Shaping a minibinder for a KIB1-4 beta-propeller

The target is a KIB1-4 beta-propeller domain-containing protein from Brassicaceae.

Target sequence: MSSSSPEDEDCVVAVKFLGPQLSFCRPAQSNPEWTNVRIRNQCFYSSRVMFSEKDEMFCLPGSGGYLIGSWGLHELKDKPKIHRLQFQNLPELTKTKREVLHSCSSTEHLVESRSTGETFLLKWYRKATTRGAVKMKTRALMVFKLEEEGNAVYTRDIGDLRIFLSNSEPFCVPASSFDLYPNSVQLWDFDEFAYVFIDSSGIRTHNLTYVAPYYIPPQNKI

Starting binder: GIRRRPLPLNPEYSGRVRAYVEELPGDRVAVAVFDYSSGKVIRLTADKPLTDDVSVVVARRRR

Folding the sequences together gives this model.
């Protein structure tokens, strides 16, 4: 199937499990099949995939956020392009805060804001609880704006944006357009549904008044 | 039985595709992709993955 079909737009779905593979398919094709790409660098073993619309590339941040691996839509079989990041403007942390971050597991997430053209790297720090069933709870969140020359600049201000963060692809919307609090991250995970203001470390439990962003089209054809 | 959890997708990729994580017998996991334009369901199964370590992304070519 080509993009010239009178059907809906040509879509590629990417799936990443824990491990060395990134898998792609075009589900609207008449005979869809998975294309599997092996990723040899171990730093991408637990990576989450994002698609950059402006660059038309699938992107994986490596463990720690020091590297980004990228594949173009037409180059899915090739070795990834590797970009190195340098962290800038890191906050001064108290000894207690450093110890908290060190005790957490961390995951790295890339999100692109279509409205501003900005790309952010988030470091999501979670720790298992010791009460009852084991659950992962957010302890900290760091946001970096990706700039030129591989600079990842720590920021406490993303302006009129809300980032939606989960174990799947994060996305980002203009907060005012959806009547949402700006400068914030919505956490959407198996164990946690909450939001965080980036200029503070406080986590607020979110009452579920609307499951998806207000602008998302309904799924009425299903 | 099979336990199924929806995965949130970027809303800008349309509501035409939905994705779920399915827990399968034998400690296997699958991502099920429902394409409502074709009515097809396509699965990718993995041995011994953790459900928290699955990510799904939908990309569209611009016309």
């Amino acid at each position: 199937m080509s993009s010239s079909s009178p059907e809906d737009e040509d879509c590629v779905v990417a799936v990443k499990f824990l491990g060395p593979q990134l898998s792609f398919c075009r589900p609207a094709q008449s005979n869809p099949e998975w294309t599997n790409v092996r990723i040899r660098n171990q730093c991408f073993y637990s990576s989450r995939v994002m698609f950059s619309e402006k660059d038309e590339m699938f992107c994986l941040p490596g463990s720690g956020g020091y590297l980004i691996g990228s594949w173009g839509l037409h180059e899915l079989k090739d070795k990834p392009k590797i970009h190195r990041l340098q962290f800038q403007n890191l906050p001064e942390l108290t000894k207690t805060k450093r110890e908290v971050l060190h005790s957490c597991s961390s995951t790295e997430h890339l999100v692109e804001s279509r409205s501003t053209g900005e790309t952010f790297l988030l470091k999501w720090y979670r720790k298992a609880t010791t009460r009852g069933a084991v659950k992962m709870k957010t302890r900290a969140l760091m946001v970096f704006k990706l700039e030129e020359e591989g600079n990842a600049v720590y920021t406490r201000d993303i302006g009129d944006l809300r980032i939606f963060l989960s174990n799947s692809e994060p996305f980002c919307v203009p907060a005012s357009s959806f009547d949402l609090y700006p400068n914030s991250v919505q956490l959407w995970d198996f164990d946690e549904f909450a939001y965080v203001f980036i200029d503070s470390s406080g986590i607020r439990t979110h009452n579920l008044t609307y499951v998806a962003p207000y602008y998302i089209p309904p799924q009425n054809k299903i | 039985g099979i336990r199924r959890r929806p995965l949130p997708l970027n809303p800008e990729y349309s509501g035409r595709v939905r994705a779920y994580v399915e827990e399968l017998p034998g400690d296997r996991v699958a991502v099920a992709v429902f394409d409502y334009s074709s009515g097809k369901v396509i699965r990718l199964t993995a041995d011994k993955p953790l459900t928290d370590d699955v990510s799904v992304v939908v990309a569209r070519r611009r016309r």

All structures and binding effects described here are computed predictions, not measurements.

The first candidate is G15D+R63L. The binder's loop residues Gly15 and Arg63 only graze target Gln219 and Ser4, respectively. Predicted affinity decreases, so the starting design remains the incumbent, the best so far. The candidate has no reliable bound position, which such faint original contacts do not explain.

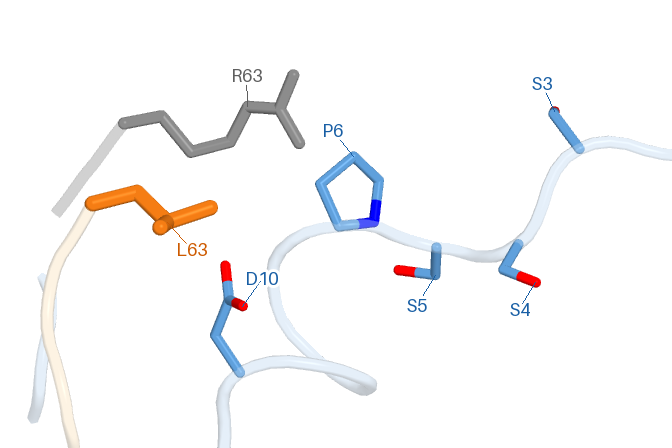
R63L near target Ser4 and Asp10, with the old side chain gray, the new one orange and target residues blue. In every panel, a dashed line is a polar contact in that particular model; a bond that most other predictions lack is treated as absent in the text.

Next comes E12D+V33T+K40Y. Binder Glu12 forms a salt bridge with target Arg114, Val33 rests on target Val13, and Lys40 hydrogen-bonds to the target backbone at Gln29 and Ser30. Computed binding goes down, and the placement becomes uncertain. Any of these interactions could be disturbed, so no single mutation takes the blame.

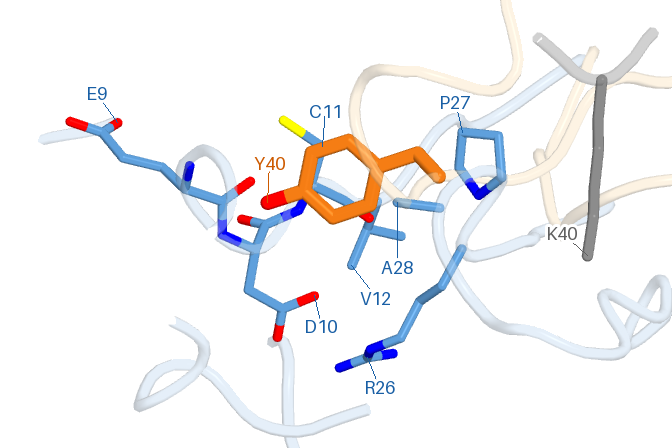
K40Y, laid onto the earlier design's pose, with target Arg26, Pro27 and Ala28.

R61N changes a binder loop arginine that pairs with target Asp10 and touches Leu73 and His74, close to the target's Arg26. The predicted effect is positive, and this becomes the incumbent. Asn61 gives up the salt bridge but keeps hydrogen bonds to the Asp10 backbone and His74. In this pose, a neutral side chain probably relieves repulsion from Arg26.

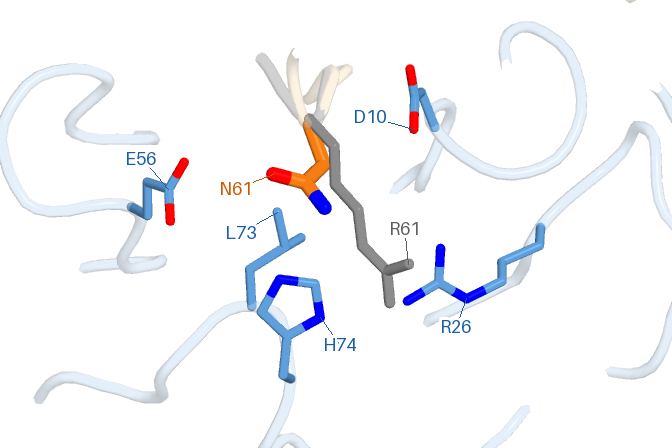
R61N among target Asp10, Arg26, Leu73 and His74.

In L9V+E12T+V33G+V57A, binder Leu9 has only marginal contacts and Glu12 pairs with target Arg114. Strand residues Val33 and Val57 cover target Val13 and Trp34, and a patch including Val49, Phe51 and Phe58, respectively. Predicted affinity is far lower, with no dependable complex. Trimming both valines plausibly removes hydrophobic packing, though their effects are not isolated.

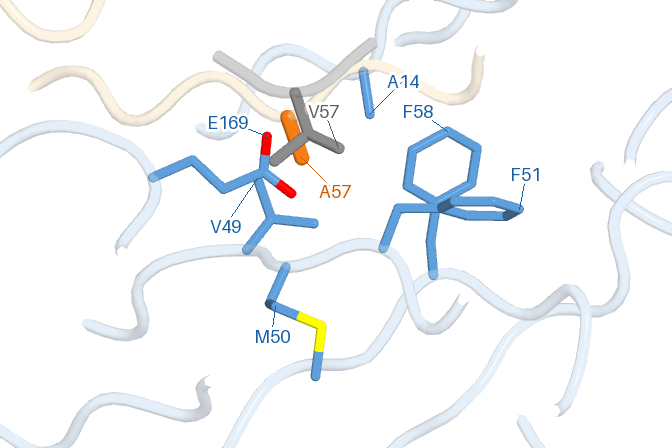
V57A beside target Val49, Met50, Phe51 and Phe58.

R43P+R60Y replaces binder Arg43, whose backbone hydrogen-bonds to target Trp34, and Arg60, which brushes target Asp10. The pair is expected to reduce affinity sharply, and no convincing pose emerges. Proline is the likelier cause, since it lacks an amide hydrogen and fits poorly within a strand.

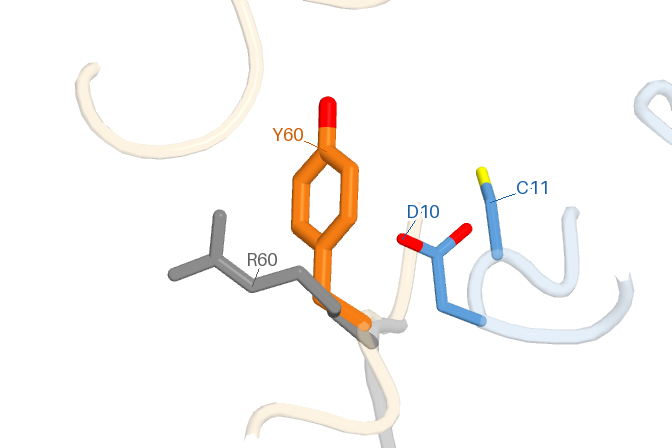
R60Y near target Asp10 and Cys11.

L7I+S55L alters binder Leu7, which skims target Tyr214, and strand residue Ser55, which touches target Arg48 and bonds to the backbones of Lys16 and Val49. Predicted affinity increases, and both mutations are carried forward. Leu55 keeps the Lys16 bond, Ile7 makes no steady contact, and binder Asp53 loses its bonds to target Leu18 and Arg48. These contacts do not explain the gain.

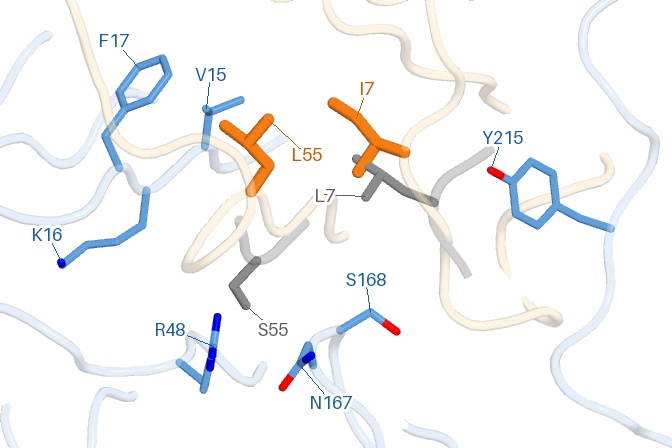
S55L and L7I with target Lys16, Arg48, Ser168 and Tyr215.

N10D+R63E puts acids at binder Asn10, which lies against target Phe171, and Arg63, which barely reaches target Glu7. The predicted effect is strongly negative. Asp10 in the binder hardly touches Phe171, while Glu63 meets target Met1. A charge may be harder to bury against the aromatic ring than a neutral amide, although R63E could contribute.

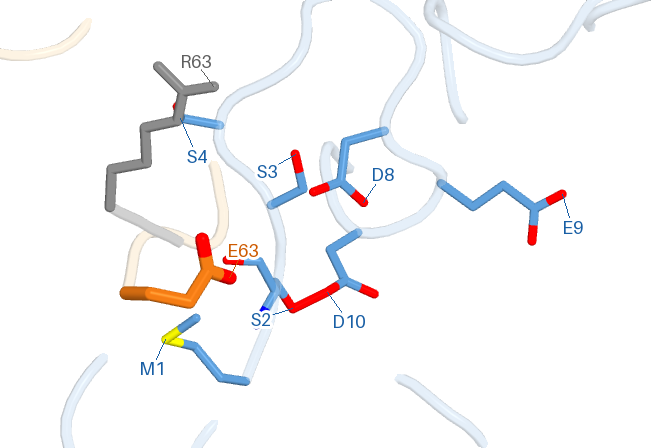
R63E near target Met1, Ser2 and Asp8.

P11A+K40L+A59G changes binder Pro11, seated on target Phe171; Lys40, bonded to target Gln29 and Ser30; and Ala59, lightly touching target Val12 and Phe51. Computed binding goes down steeply, leaving no trustworthy pose. Leucine cannot make lysine's side-chain hydrogen bonds, and the other mutations may loosen the backbone.

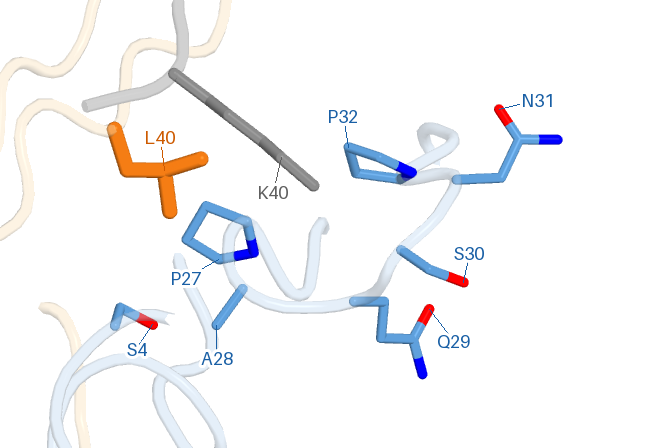
K40L beside target Gln29, Ser30 and Pro32.

V31E+V33T+N61R involves two valines on one binder strand: Val31 against target Val15 and Phe17, and Val33 against target Val13 and Trp34. Binder Asn61 now only grazes target Glu9 and Asp10. Predicted affinity decreases greatly, and the binder has no clear placement. Putting polar groups, especially a carboxylate, on this hydrophobic surface is the probable cost.

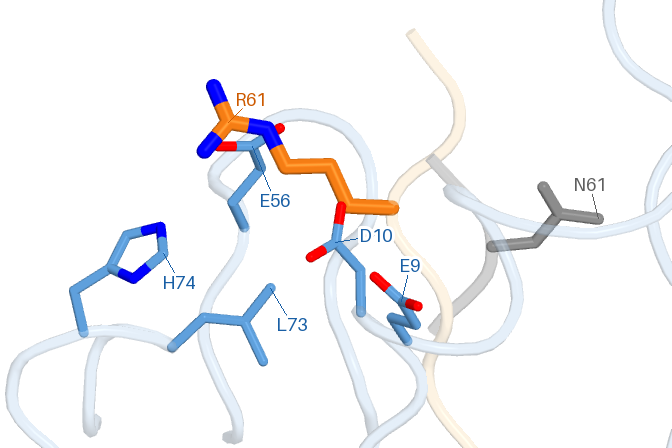
N61R near target Glu9, Asp10 and His74.

V17I+K40Y enlarges binder Val17, just in reach of target Cys11, and replaces Lys40, still bonded to the target's Gln29 and Ser30. Predicted affinity is much lower. Ile17 settles against Cys11, but Tyr40 only brushes the target loop. The lost hydrogen bonds likely matter, as every candidate so far with an uncharged residue 40 has fared poorly.

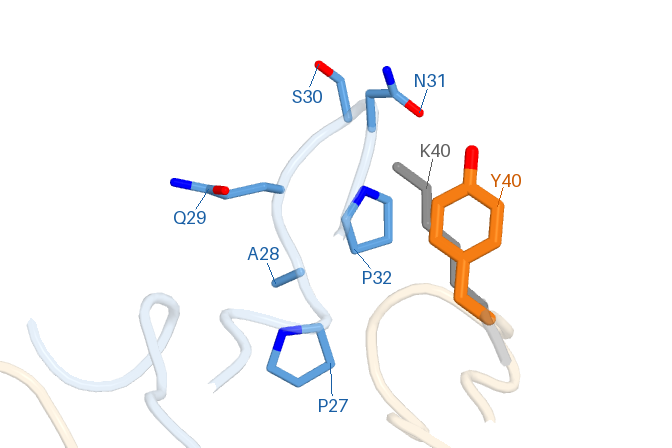
K40Y beside target Pro27, Gln29 and Ser30.

E12L+Y13R changes neighbors in a binder loop: Glu12, salt-bridged to target Arg114, and Tyr13, in faint contact with target Glu53 and Glu169. Computed binding goes up greatly, giving a new incumbent with a shifted pose. Leu12 lies on target Phe171 and Val173, while Arg13 bridges both glutamates and bonds to the target's Phe51 backbone. Matching nonpolar and acidic surfaces together probably outweighs the lost salt bridge and the nearness of Arg114.

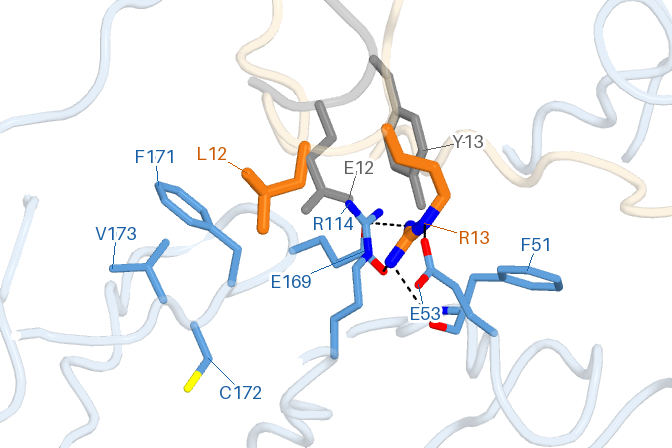
Y13R and E12L among target Glu53, Arg114, Glu169 and Phe171.

P8H+V54F+N61Y introduces aromatic rings at binder Pro8, backbone-bonded to target Ser168; Val54, on target Phe17; and Asn61, against target Asp10. The predicted effect is negative. Those contacts survive, His8 reaches target Trp188, and Tyr61 hydrogen-bonds to target Asp10 and Arg26, so the contacts leave the decline unexplained.

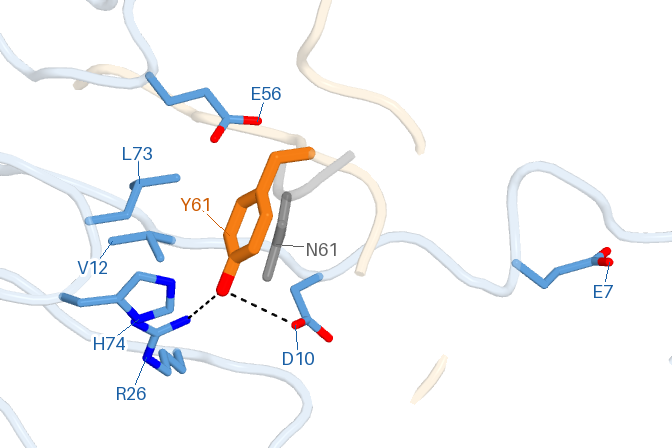
N61Y among target Asp10, Arg26 and Leu73.

In K40R+I42Q+A46V+N61R, binder Lys40 bonds to target Gln29, and Ile42 sits among target Cys25, Pro27, Pro32 and Trp34. Binder Ala46 has no steady partner, and Asn61 touches target Asp10. The set is expected to enhance affinity and is kept. Arg40 bonds to the target's Ala28 backbone, and Gln42 preserves the packing while bonding to the target's Arg26 backbone. Val46 reaches target Phe17, and Arg61 pairs with Asp10, now without Arg26 close by. Any of these may help.

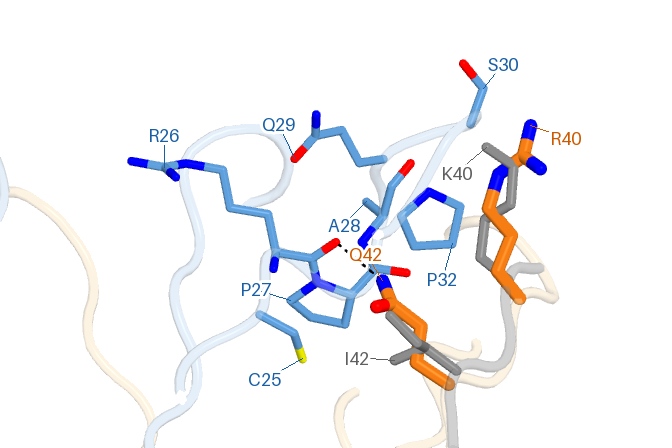
I42Q and K40R along target Cys25, Arg26, Ala28 and Pro32.

R16K+L50M makes conservative swaps at binder loop residues Arg16, which has no lasting contact, and Leu50, which touches target Phe17. Predicted affinity is essentially unchanged, and the incumbent stays. Lys16 of the binder remains free and its Met50 meets target Leu18, apparently an even trade of nonpolar contacts.

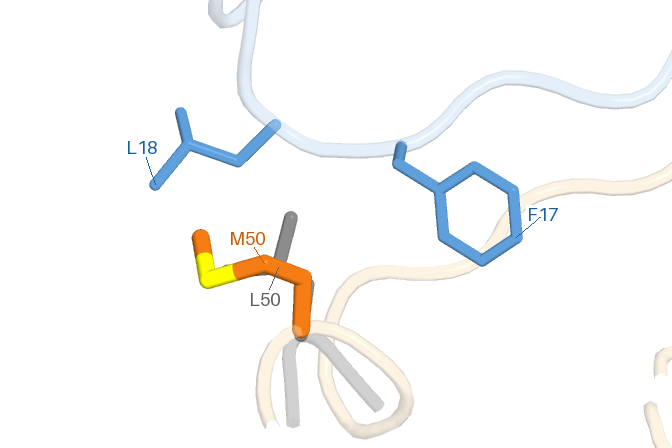
L50M beside target Phe17 and Leu18.

L12R+Q42I+L55E replaces binder Leu12, on target Phe171; Gln42, bonded to target Arg26; and Leu55, against target Arg48, Val49 and Ser168. Computed binding holds about level, so none is kept. Ile42 loses the Arg26 bond, while Arg12 and Glu55 bond to the target backbone at Cys172 and Val49, respectively. Gains and losses may cancel.

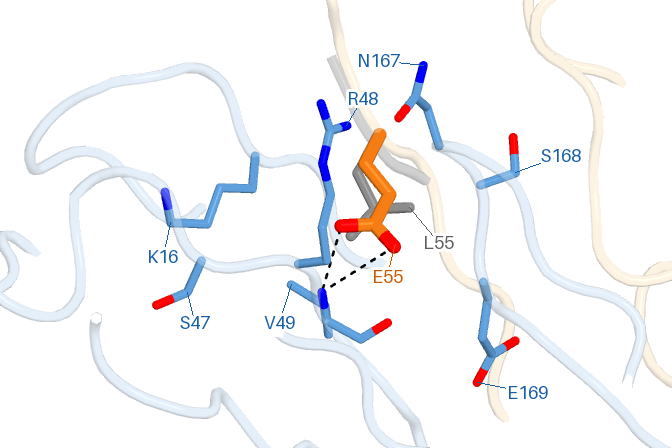
L55E near target Lys16, Arg48 and Val49.

S14A removes a hydroxyl from binder Ser14, a loop residue without a steady target partner. The predicted effect is neutral, and serine stays. Ala14 is equally unengaged, suggesting that the hydroxyl contributes little.

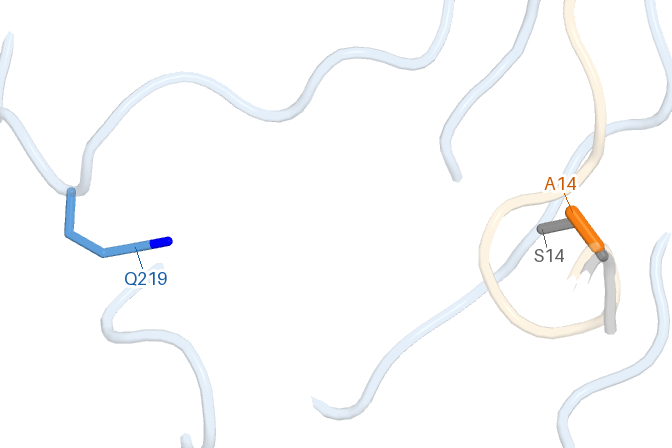
S14A with target Gln219.

R18E+L55S reverses the charge of binder Arg18, currently off the interface, and returns serine in place of Leu55, beside target Arg48 and Val49. Predicted affinity is about the same, leaving the incumbent in place. Glu18 finds no partner, and Ser55 exchanges packing on Val49 for a hydrogen bond to its backbone, perhaps of similar worth.

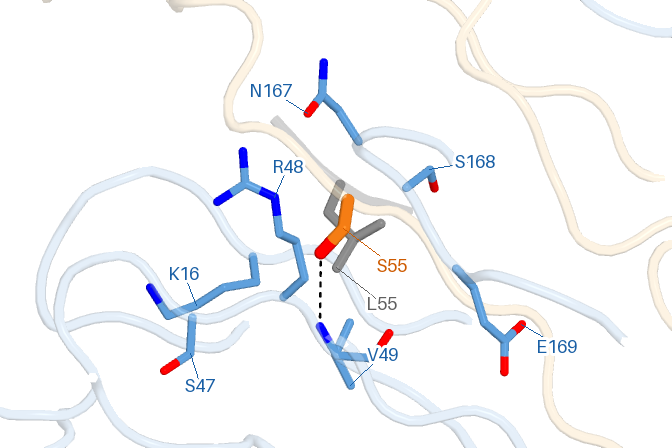
L55S near target Arg48, Val49 and Ser168.

R28L+L55Q+R60P alters binder Arg28, without a stable contact; Leu55, on target Arg48, Val49 and Ser168; and loop residue Arg60, against target Cys11. Predicted affinity is higher, and the candidate becomes the incumbent. Leu28 stays unengaged, Gln55 both touches Val49 and bonds to its backbone, and Pro60 meets target Phe51. Binder Arg13 gains a salt bridge to target Glu112, and Arg62 engages target Glu9 and Glu56. Proline may organize the binder's tail, though no mutation can be credited alone.

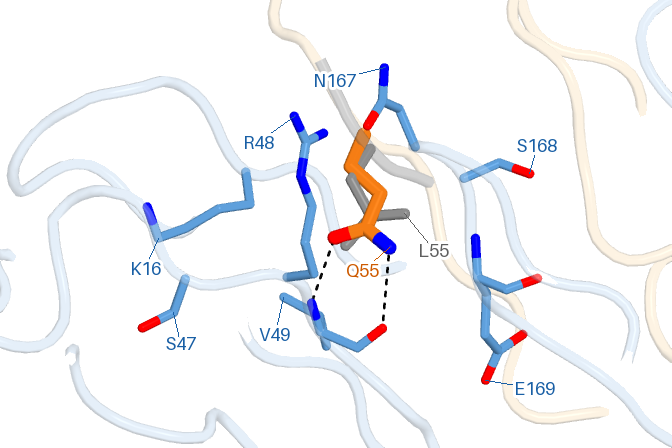
L55Q near target Lys16, Arg48 and Val49.

This candidate is the best overall, with far higher predicted affinity than the start. It carries L7I+E12L+Y13R+R28L+K40R+I42Q+A46V+S55Q+R60P, position 61 having returned to arginine.

Final binder: GIRRRPIPLNPLRSGRVRAYVEELPGDLVAVAVFDYSSGRVQRLTVDKPLTDDVQVVVAPRRR

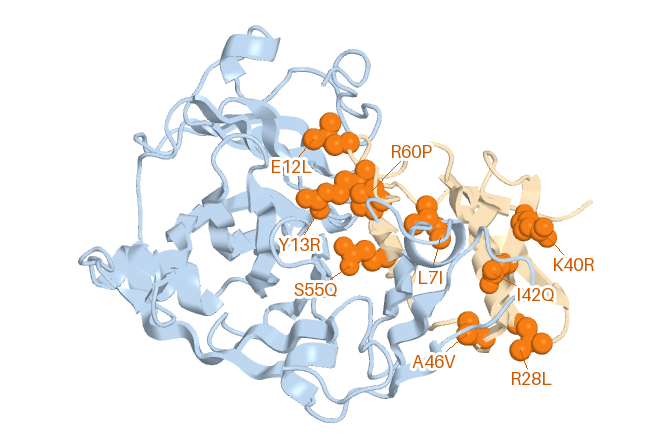
The final complex, with the target pale blue, the binder pale orange and side chains that differ from the start as orange spheres.

The predictions favor a binder strand that pairs, through positions 55, 57 and 59, with the target backbone at Lys16, Ala14 and Val12. Nonpolar side chains at binder positions 31, 33, 44, 46, 54 and 56 cover the target's Val13, Val15, Phe17 and Trp34, while binder Val57 fills the patch around target Phe51 and Phe58. Binder Asn10, Pro11 and Leu12 rest on target Phe171, and Arg13 faces the nearby glutamates. Hydrogen-bond donors suit the target loop from Arg26 to Ser30: lysine or arginine at binder position 40, and possibly glutamine at 42. Position 55 accepts varied side chains.

The predictions disfavor polar or smaller replacements for the binder's valines at 31, 33 and 57, leucine or tyrosine at 40, aspartate at 10, and proline within the strand at 43. Each of these cautions is inferred from mutations made in combination.